# Antibody variants against the Ras-associating domain of ARAP2

An isoleucine on one strand of the target sits where the antibody's heavy and light chains meet, offering both a hydrophobic side chain and a backbone open to hydrogen bonding. It belongs to the Ras-associating domain of human ARAP2 (Arf-GAP with Rho-GAP domain, ANK repeat and PH domain-containing protein 2).

Target sequence: GDLLIEVYVERKEPDCSIIIRISPVMEAEELTNDILAIKNIIPTKGDIWATFEVIENEELERPLHYKENVLEQVLRWSSLAEPGSAYLVVKRFLT

Starting antibody Fv: VH: EVTLKESGPALVKPTQTLTLTCTFSGFSPGDNTIQDGWIRQPPGKALEWLANILFTGNKVYNPSLKNRLTISKDTSKNQVVLTMTNMDPVDTATYYCARLDIKERIVWGQGTMVTVSS VL: DIQMTQSPSSLSASVGDRVTITCLASEDVYDFLAWYQQKPGKAPKLLIYAADKLASGVPSRFSGSGSGTDYTLTISSLQPEDFATYYCQQYHSPRTTFGGGTKVEIK

Computed backbone of the complex, before any changes:
Amino acid sequence: GDLLIEVYVERKEPDCSIIIRISPVMEAEELTNDILAIKNIIPTKGDIWATFEVIENEELERPLHYKENVLEQVLRWSSLAEPGSAYLVVKRFLT
Amino acid sequence: EVTLKESGPALVKPTQTLTLTCTFSGFSPGDNTIQDGWIRQPPGKALEWLANILFTGNKVYNPSLKNRLTISKDTSKNQVVLTMTNMDPVDTATYYCARLDIKERIVWGQGTMVTVSS
Amino acid sequence: DIQMTQSPSSLSASVGDRVTITCLASEDVYDFLAWYQQKPGKAPKLLIYAADKLASGVPSRFSGSGSGTDYTLTISSLQPEDFATYYCQQYHSPRTTFGGGTKVEIK
């Protein structure tokens, strides 16, 4: 069944996250689109939005590939030295 | 089957700081958890949310009380701690802790009554 | 914060009555909505989560419905043990909020 995750929208700030349901087969593109719909964000022409994985204590920030399985990636965080240092954020690319 | 138990003083004098501890048993804190938090209920009144701490360490507070509240987590002891400064008789209430996990299960403690008086 | 407006604040009903209680959110909570029953001196008891899912051990006369901003708890045939106060809660935001409660009294 579905599992819950916390997802930040645009910024890592206390009031910028929501709790959502994800399926075991949900891909990153679907999560991105779901967050845009929840927040009523209509991308302007030229904007590229994606789900980013951030691991703060390793200074890592990367966009998830659009076909990447979200739950599988989140579950890998349990093997990090500081699992709580990782989070997901849906935001625009900086070009 | 996770069990939550609140502990702390039953009586606090005005101006003192209240420290409440929620102890989790039968399930490891942080494991499969989305958020832990605190709710209070003054006698005869509605439930009032106080604070939550999320697995990521995100901490959110009731804005009417934010300058008085601190929430923290001690994973080595399976505990979540609430501190509330400058207690007043109007803060007399039953205080509950609660957990939401990744399978959308919601569990509450039984509550602890805190009376604030001289 | 998401405001939860619960109505009515109280009602009187007879055993066997169908009772409905509503909860209005100030914005969409995407079915992250729980209902609780609370009797005097006791902790709240979870009845419904995810807007319409019955918690373990809860009698089937309780049901939840609604979506978006409008949610309803229904007791299909009120029993003597159902006289209590009922609360809704949204947990879509980490800044969770409760309704003001509905006291259900025997007529």

That isoleucine is target I19. Antibody residues are always marked heavy or light, and numbering runs sequentially along each chain rather than by an antibody scheme. Each design is made from, and compared with, the best so far, called the baseline. None of these antibodies has been made or assayed, so structures and outcomes alike are predictions.

## Design 1

Light D31, in CDR-L1, hydrogen-bonds to target R21 through its backbone, so what does light D31N do?

Predicted binding is unchanged, and the baseline stays. Asparagine keeps the bond, which presumably needs no side-chain charge, although light R95 loses its salt bridge to target D15.

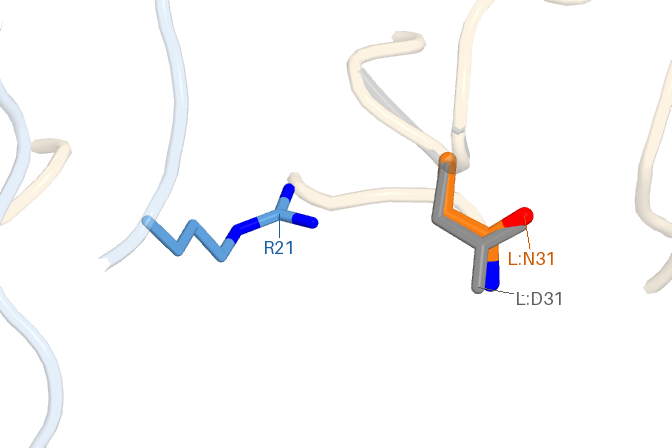
Light D31N is shown with the old side chain in gray, the new one in orange and target R21 in blue. Throughout, dashed lines are the polar contacts of just the one model drawn; the text counts only contacts that most of the models share.

## Design 2

Heavy N32 in CDR-H1 has no stable contact, and heavy K103 in CDR-H3 grazes target L3. What follows from heavy N32L with heavy K103R?

The pair is predicted to be tolerated, but is not kept. Arginine rests against target L3 and leucine skims target V74 and S78, contacts perhaps too peripheral to matter here.

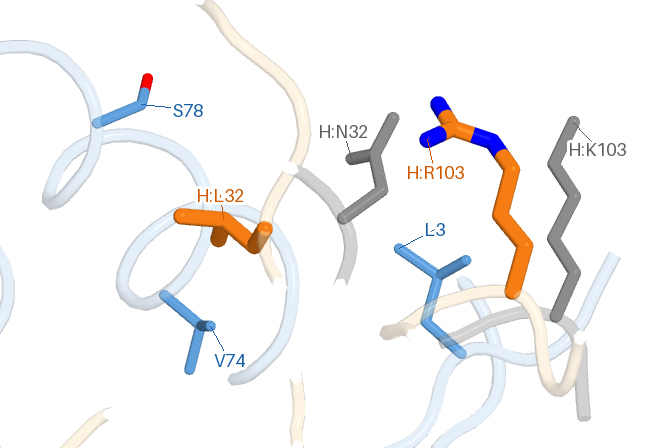
Heavy K103R and N32L appear with target L3, V74 and S78.

## Design 3

Heavy I102 touches target L3 and pairs backbones with target L4, while light P94 in CDR-L3 lies against target S17. How do heavy I102V and light P94L fare together?

Predicted affinity falls sharply. Valine preserves the isoleucine's contacts and leucine adds target I19, but light H92 loses its contact with target I18 and its backbone pairing with I19. Light F32 also leaves target I19. This suggests a displaced CDR-L3, though neither mutation is isolated.

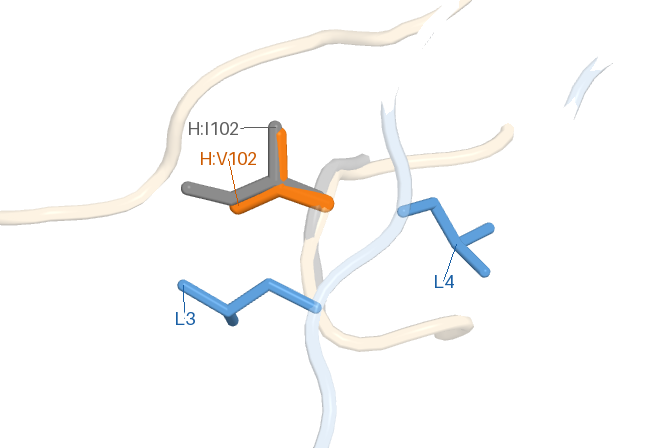
Heavy I102V is drawn beside target L3 and L4.

## Design 4

What happens when light P94R alone replaces the proline next to target S17?

The design is a poorer predicted binder. Arginine contacts target I19 instead, and heavy T56 and N58 lose their hydrogen bonds to target E6. The compact proline may fit a space where a long side chain disturbs its neighbours.

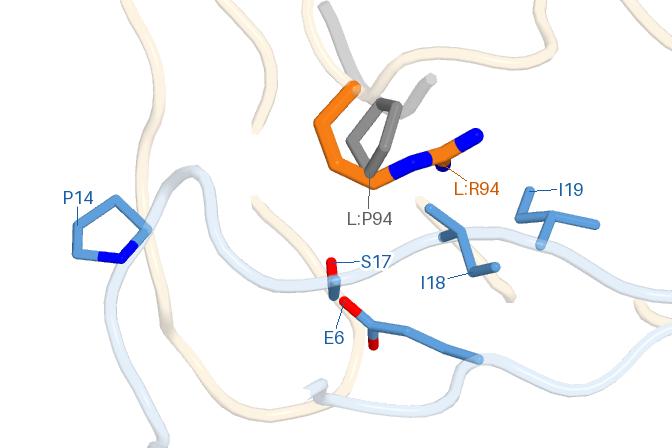
Light P94R is shown among target E6, P14, S17, I18 and I19.

## Design 5

Light H92 leans on target I18 and bonds to the backbone of I19 through both its backbone and its side chain. What does light H92Y do?

It is predicted to weaken binding greatly. Tyrosine retains the packing and backbone pairing but not the side-chain bond, and heavy N58 loses bonds to target P14 and S17. The larger ring may shift how the antibody sits against the strand.

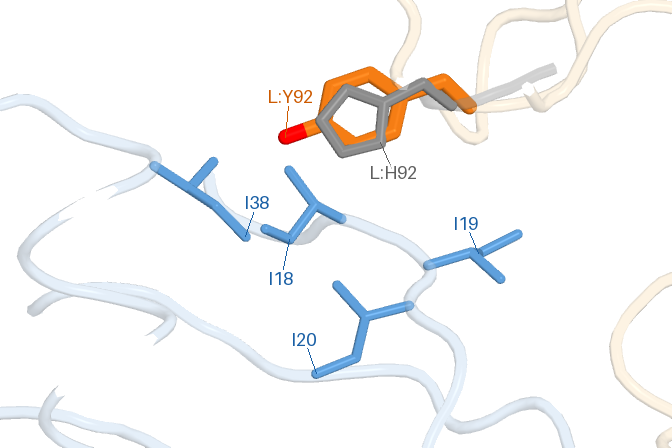
Light H92Y appears with target I18, I19, I20 and I38.

## Design 6

How does light D31E affect the residue whose backbone bonds to target R21?

Predicted affinity holds level, and the starting design remains the baseline. The longer acid keeps the same bond, as expected for a main-chain contact.

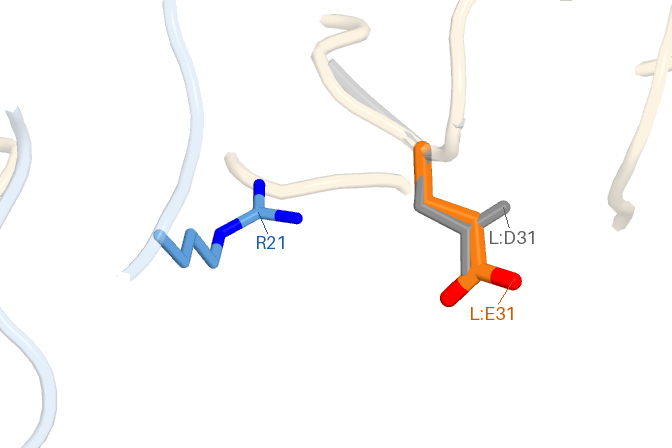
Light D31E is drawn next to target R21.

## Design 7

Heavy N32 lacks a lasting contact, and heavy L54 in CDR-H2 touches target E6. What comes of heavy N32L with heavy L54M?

Predicted binding is improved, and both mutations enter the baseline. Leucine brushes target V74 and S78, while methionine keeps target E6 and extends to I19. Its flexible, nonpolar chain may suit that isoleucine, but methionine is never tried alone, so the credit belongs to the pair.

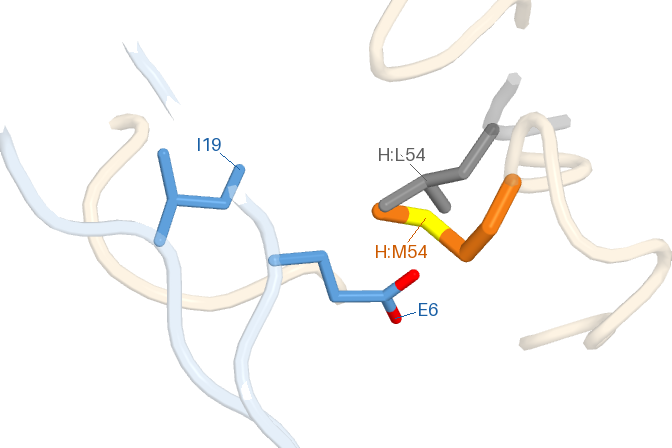
Heavy L54M is shown with target E6 and I19.

## Design 8

With light P94 still against target S17, what does light P94R do on this baseline?

It is again predicted to be damaging. Arginine moves to target I19, light H92 loses its backbone pairing there, and heavy T56 loses its bond to target E6. Heavy L32 settles closer to the target helix, apparently without offsetting these disturbances.

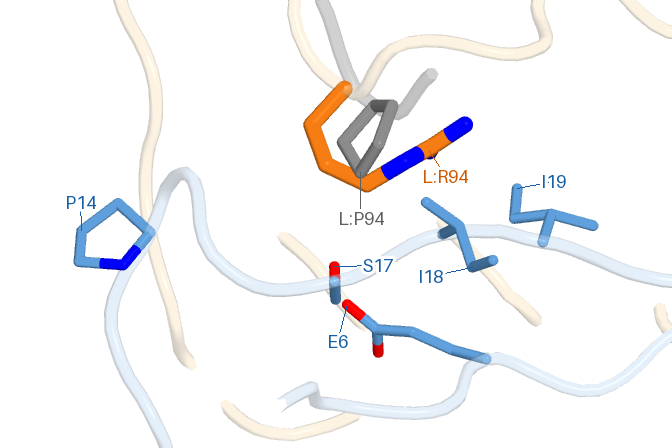
Light P94R appears amid target E6, P14, S17, I18 and I19.

## Design 9

Light D31 bonds to target R21, and light P94 meets target S17. What is the effect of light D31Q with light P94L?

Predicted binding is reduced. Glutamine keeps the backbone bond and leucine touches target S17 and I18, but light H92 no longer hydrogen-bonds to target I19. Losing proline is the likelier cause, since other substitutions at light 31 are neutral.

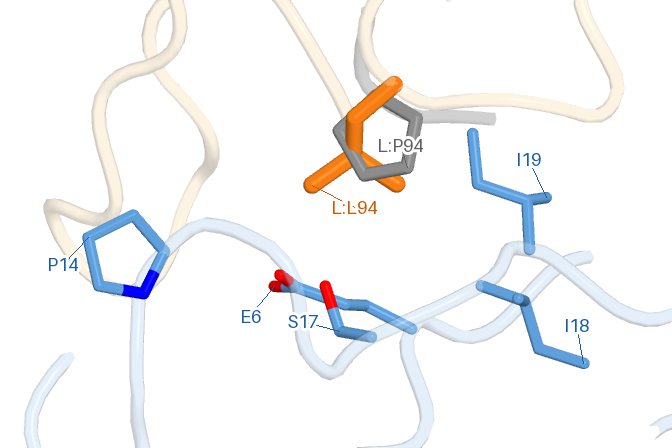
Light P94L is drawn with target E6, P14, S17, I18 and I19.

## Design 10

Heavy Q35 in CDR-H1 only just reaches target I19, so how does heavy Q35F fare?

Predicted affinity rises, and this becomes the baseline. Phenylalanine presses against target I19, probably a better partner for that hydrophobic side chain than a polar amide. Elsewhere, heavy L32 closes on target S78, and heavy T56 trades its bond to target E6 for packing against Y8.

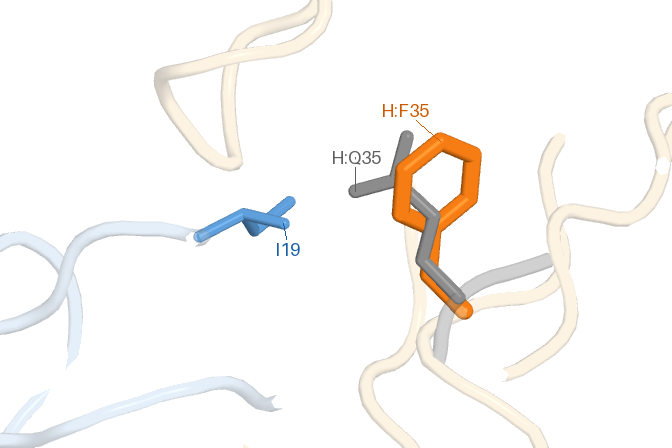
Heavy Q35F is shown beside target I19.

## Design 11

Heavy L32 now rests on target V74 and S78, while light H92 engages target I18 and I19. What happens with heavy L32N and light H92M?

This is a slightly poorer predicted binder. Asparagine lets go of the helix, and methionine keeps only the backbone pairing with target I19. Either mutation could account for the small decline.

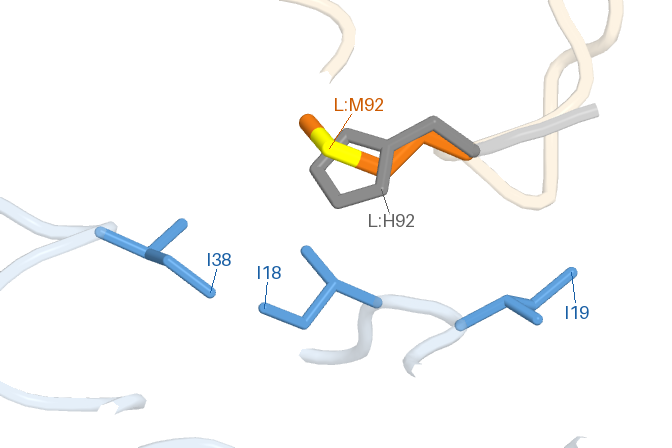
Light H92M appears with target I18, I19 and I38.

## Design 12

What does light H92S do to the position that touches target I18 and hydrogen-bonds to I19?

Predicted binding is about the same, and histidine stays in the baseline. Serine merely grazes target I19, without the hydrogen bonds. Those bonds therefore seem dispensable here, which points to bulk as tyrosine's problem in design 5.

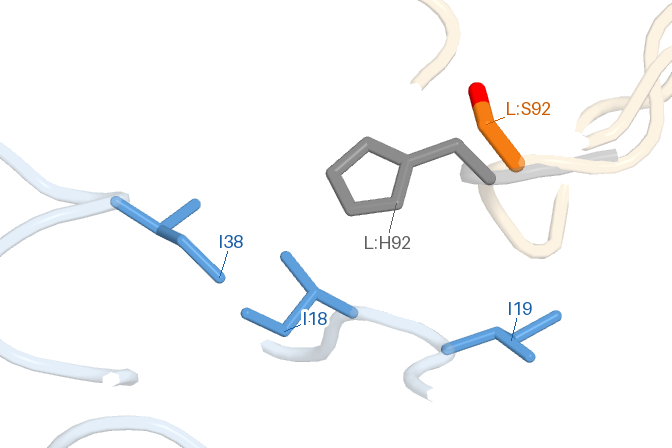
Light H92S is drawn near target I18, I19 and I38.

## Design 13

Heavy L32 lies against target V74 and S78, so what follows from heavy L32K?

Predicted affinity falls slightly. Lysine makes only glancing contact with target V74, W77 and S78. This largely nonpolar helical patch probably suits leucine better than a charged side chain.

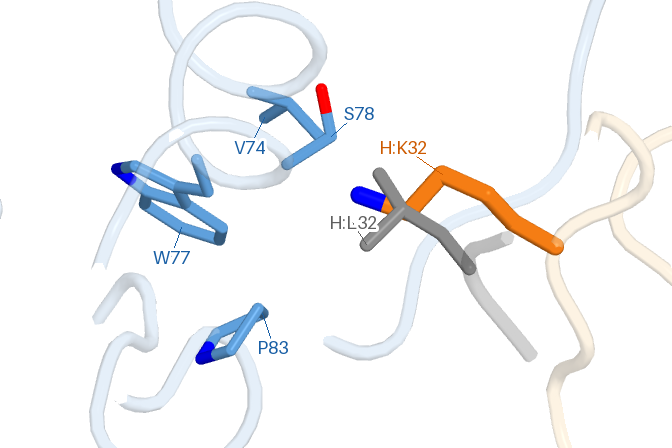
Heavy L32K is shown with target V74, W77, S78 and P83.

## Design 14

Heavy T56 in CDR-H2 touches and hydrogen-bonds to target Y8, and its backbone bonds to target K12. What does heavy T56S change?

It is predicted to be tolerated, with no gain to carry forward. Serine keeps these contacts and adds a bond to target E6, suggesting that threonine's methyl group contributes little.

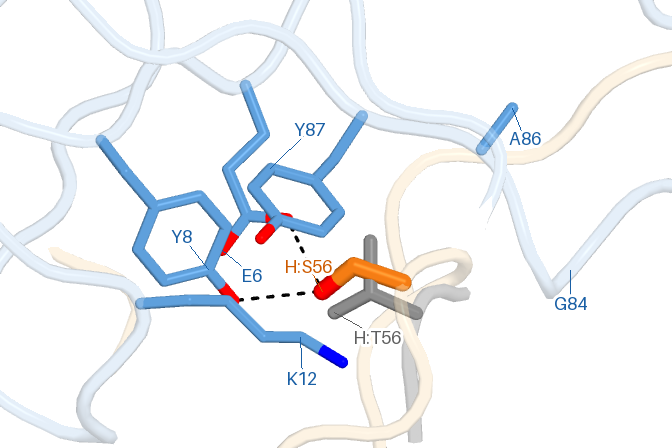
Heavy T56S appears among target E6, Y8, K12, G84, A86 and Y87.

## Design 15

Heavy K103 skims target L3, and light A50 in CDR-L2 skims target R21. How do heavy K103Y and light A50Q fare?

Predicted binding is unchanged, as is the baseline. Both larger side chains meet their target neighbours more fully, so added contact does not by itself ensure a gain.

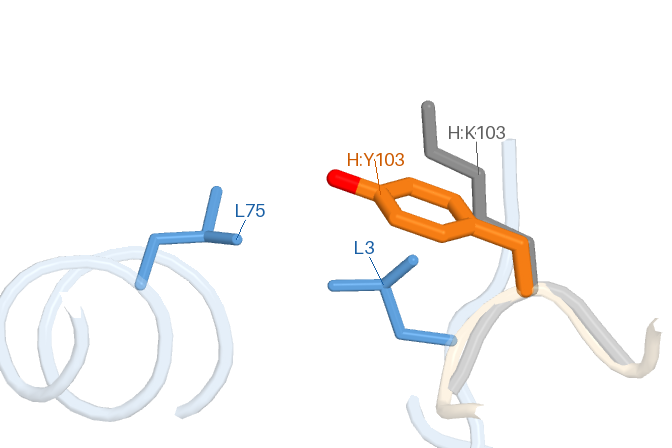
Heavy K103Y is drawn with target L3 and L75.

## Design 16

Light F32 in CDR-L1 nestles among target L4, I19, I20 and R21. What is the effect of light F32L?

It is predicted to strengthen binding slightly, and joins the baseline. Leucine touches the same residues only lightly, heavy K103 takes over from heavy I102 against target L3, and light Y30 loses its bond to target R21. These contacts do not explain the gain.

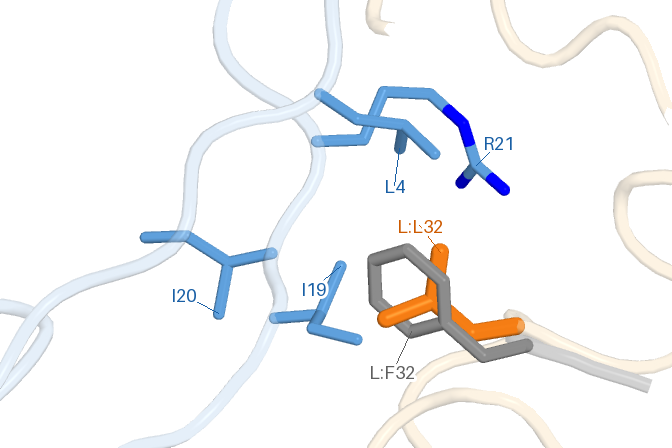
Light F32L is shown among target L4, I19, I20 and R21.

## Design 17

Heavy P29 in CDR-H1 makes faint contact with target S78, so what does heavy P29H do?

Predicted affinity stays level, and the mutation is not kept. Histidine finds no stable partner on the target, consistent with a position at the rim of the interface.

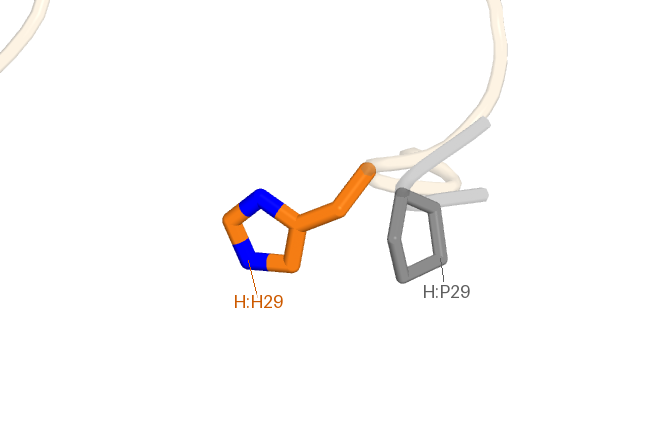
Heavy P29H is shown with no target residue close enough to draw.

## Which design comes out best?

Design 16 does, and it is a far better predicted binder than the start, with a confidently modelled interface. It carries heavy N32L, Q35F and L54M, together with light F32L.

Final sequence: VH: EVTLKESGPALVKPTQTLTLTCTFSGFSPGDLTIFDGWIRQPPGKALEWLANIMFTGNKVYNPSLKNRLTISKDTSKNQVVLTMTNMDPVDTATYYCARLDIKERIVWGQGTMVTVSS VL: DIQMTQSPSSLSASVGDRVTITCLASEDVYDLLAWYQQKPGKAPKLLIYAADKLASGVPSRFSGSGSGTDYTLTISSLQPEDFATYYCQQYHSPRTTFGGGTKVEIK

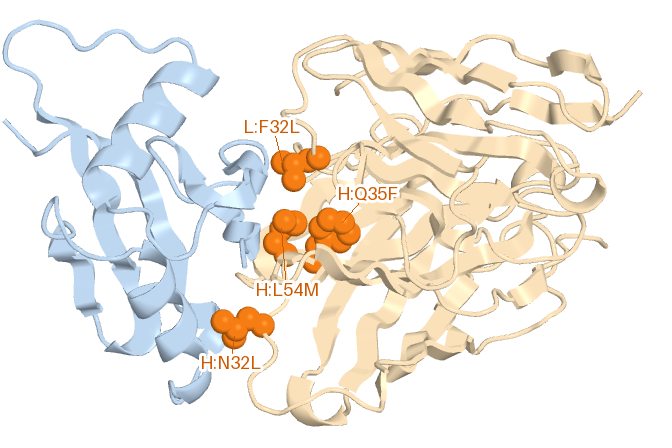
The whole final complex shows the target in pale blue and the antibody in pale orange, with side chains that differ from the start as orange spheres.

## What does this target want from a binder?

The predictions favor hydrophobic cover for target L4 and I19. Phenylalanine at heavy 35, against target I19, gives the clearest gain from a single mutation. Heavy I34 spans both target residues, while heavy L100 and light Y91 meet target L4. Leucine at heavy 32, facing the target helix, is favored together with methionine at heavy 54, and leucine has a slight edge over phenylalanine at light 32.

Polar contacts surround this core. Heavy T56 and N58 hydrogen-bond to target Y8, and serine serves equally well at heavy 56. Heavy E104 forms a salt bridge with target R21, as light R95 does with target D15, though neither is varied. Heavy I102 and light D31 bond through their backbones, and light 31 also accepts asparagine or glutamate.

The predictions favor keeping proline at light 94 and histidine or the small serine at light 92. They argue against tyrosine at light 92, arginine and probably leucine at light 94, and, more mildly, lysine at heavy 32. Larger side chains at heavy 29, heavy 103 and light 50 bring no predicted benefit in the designs tried.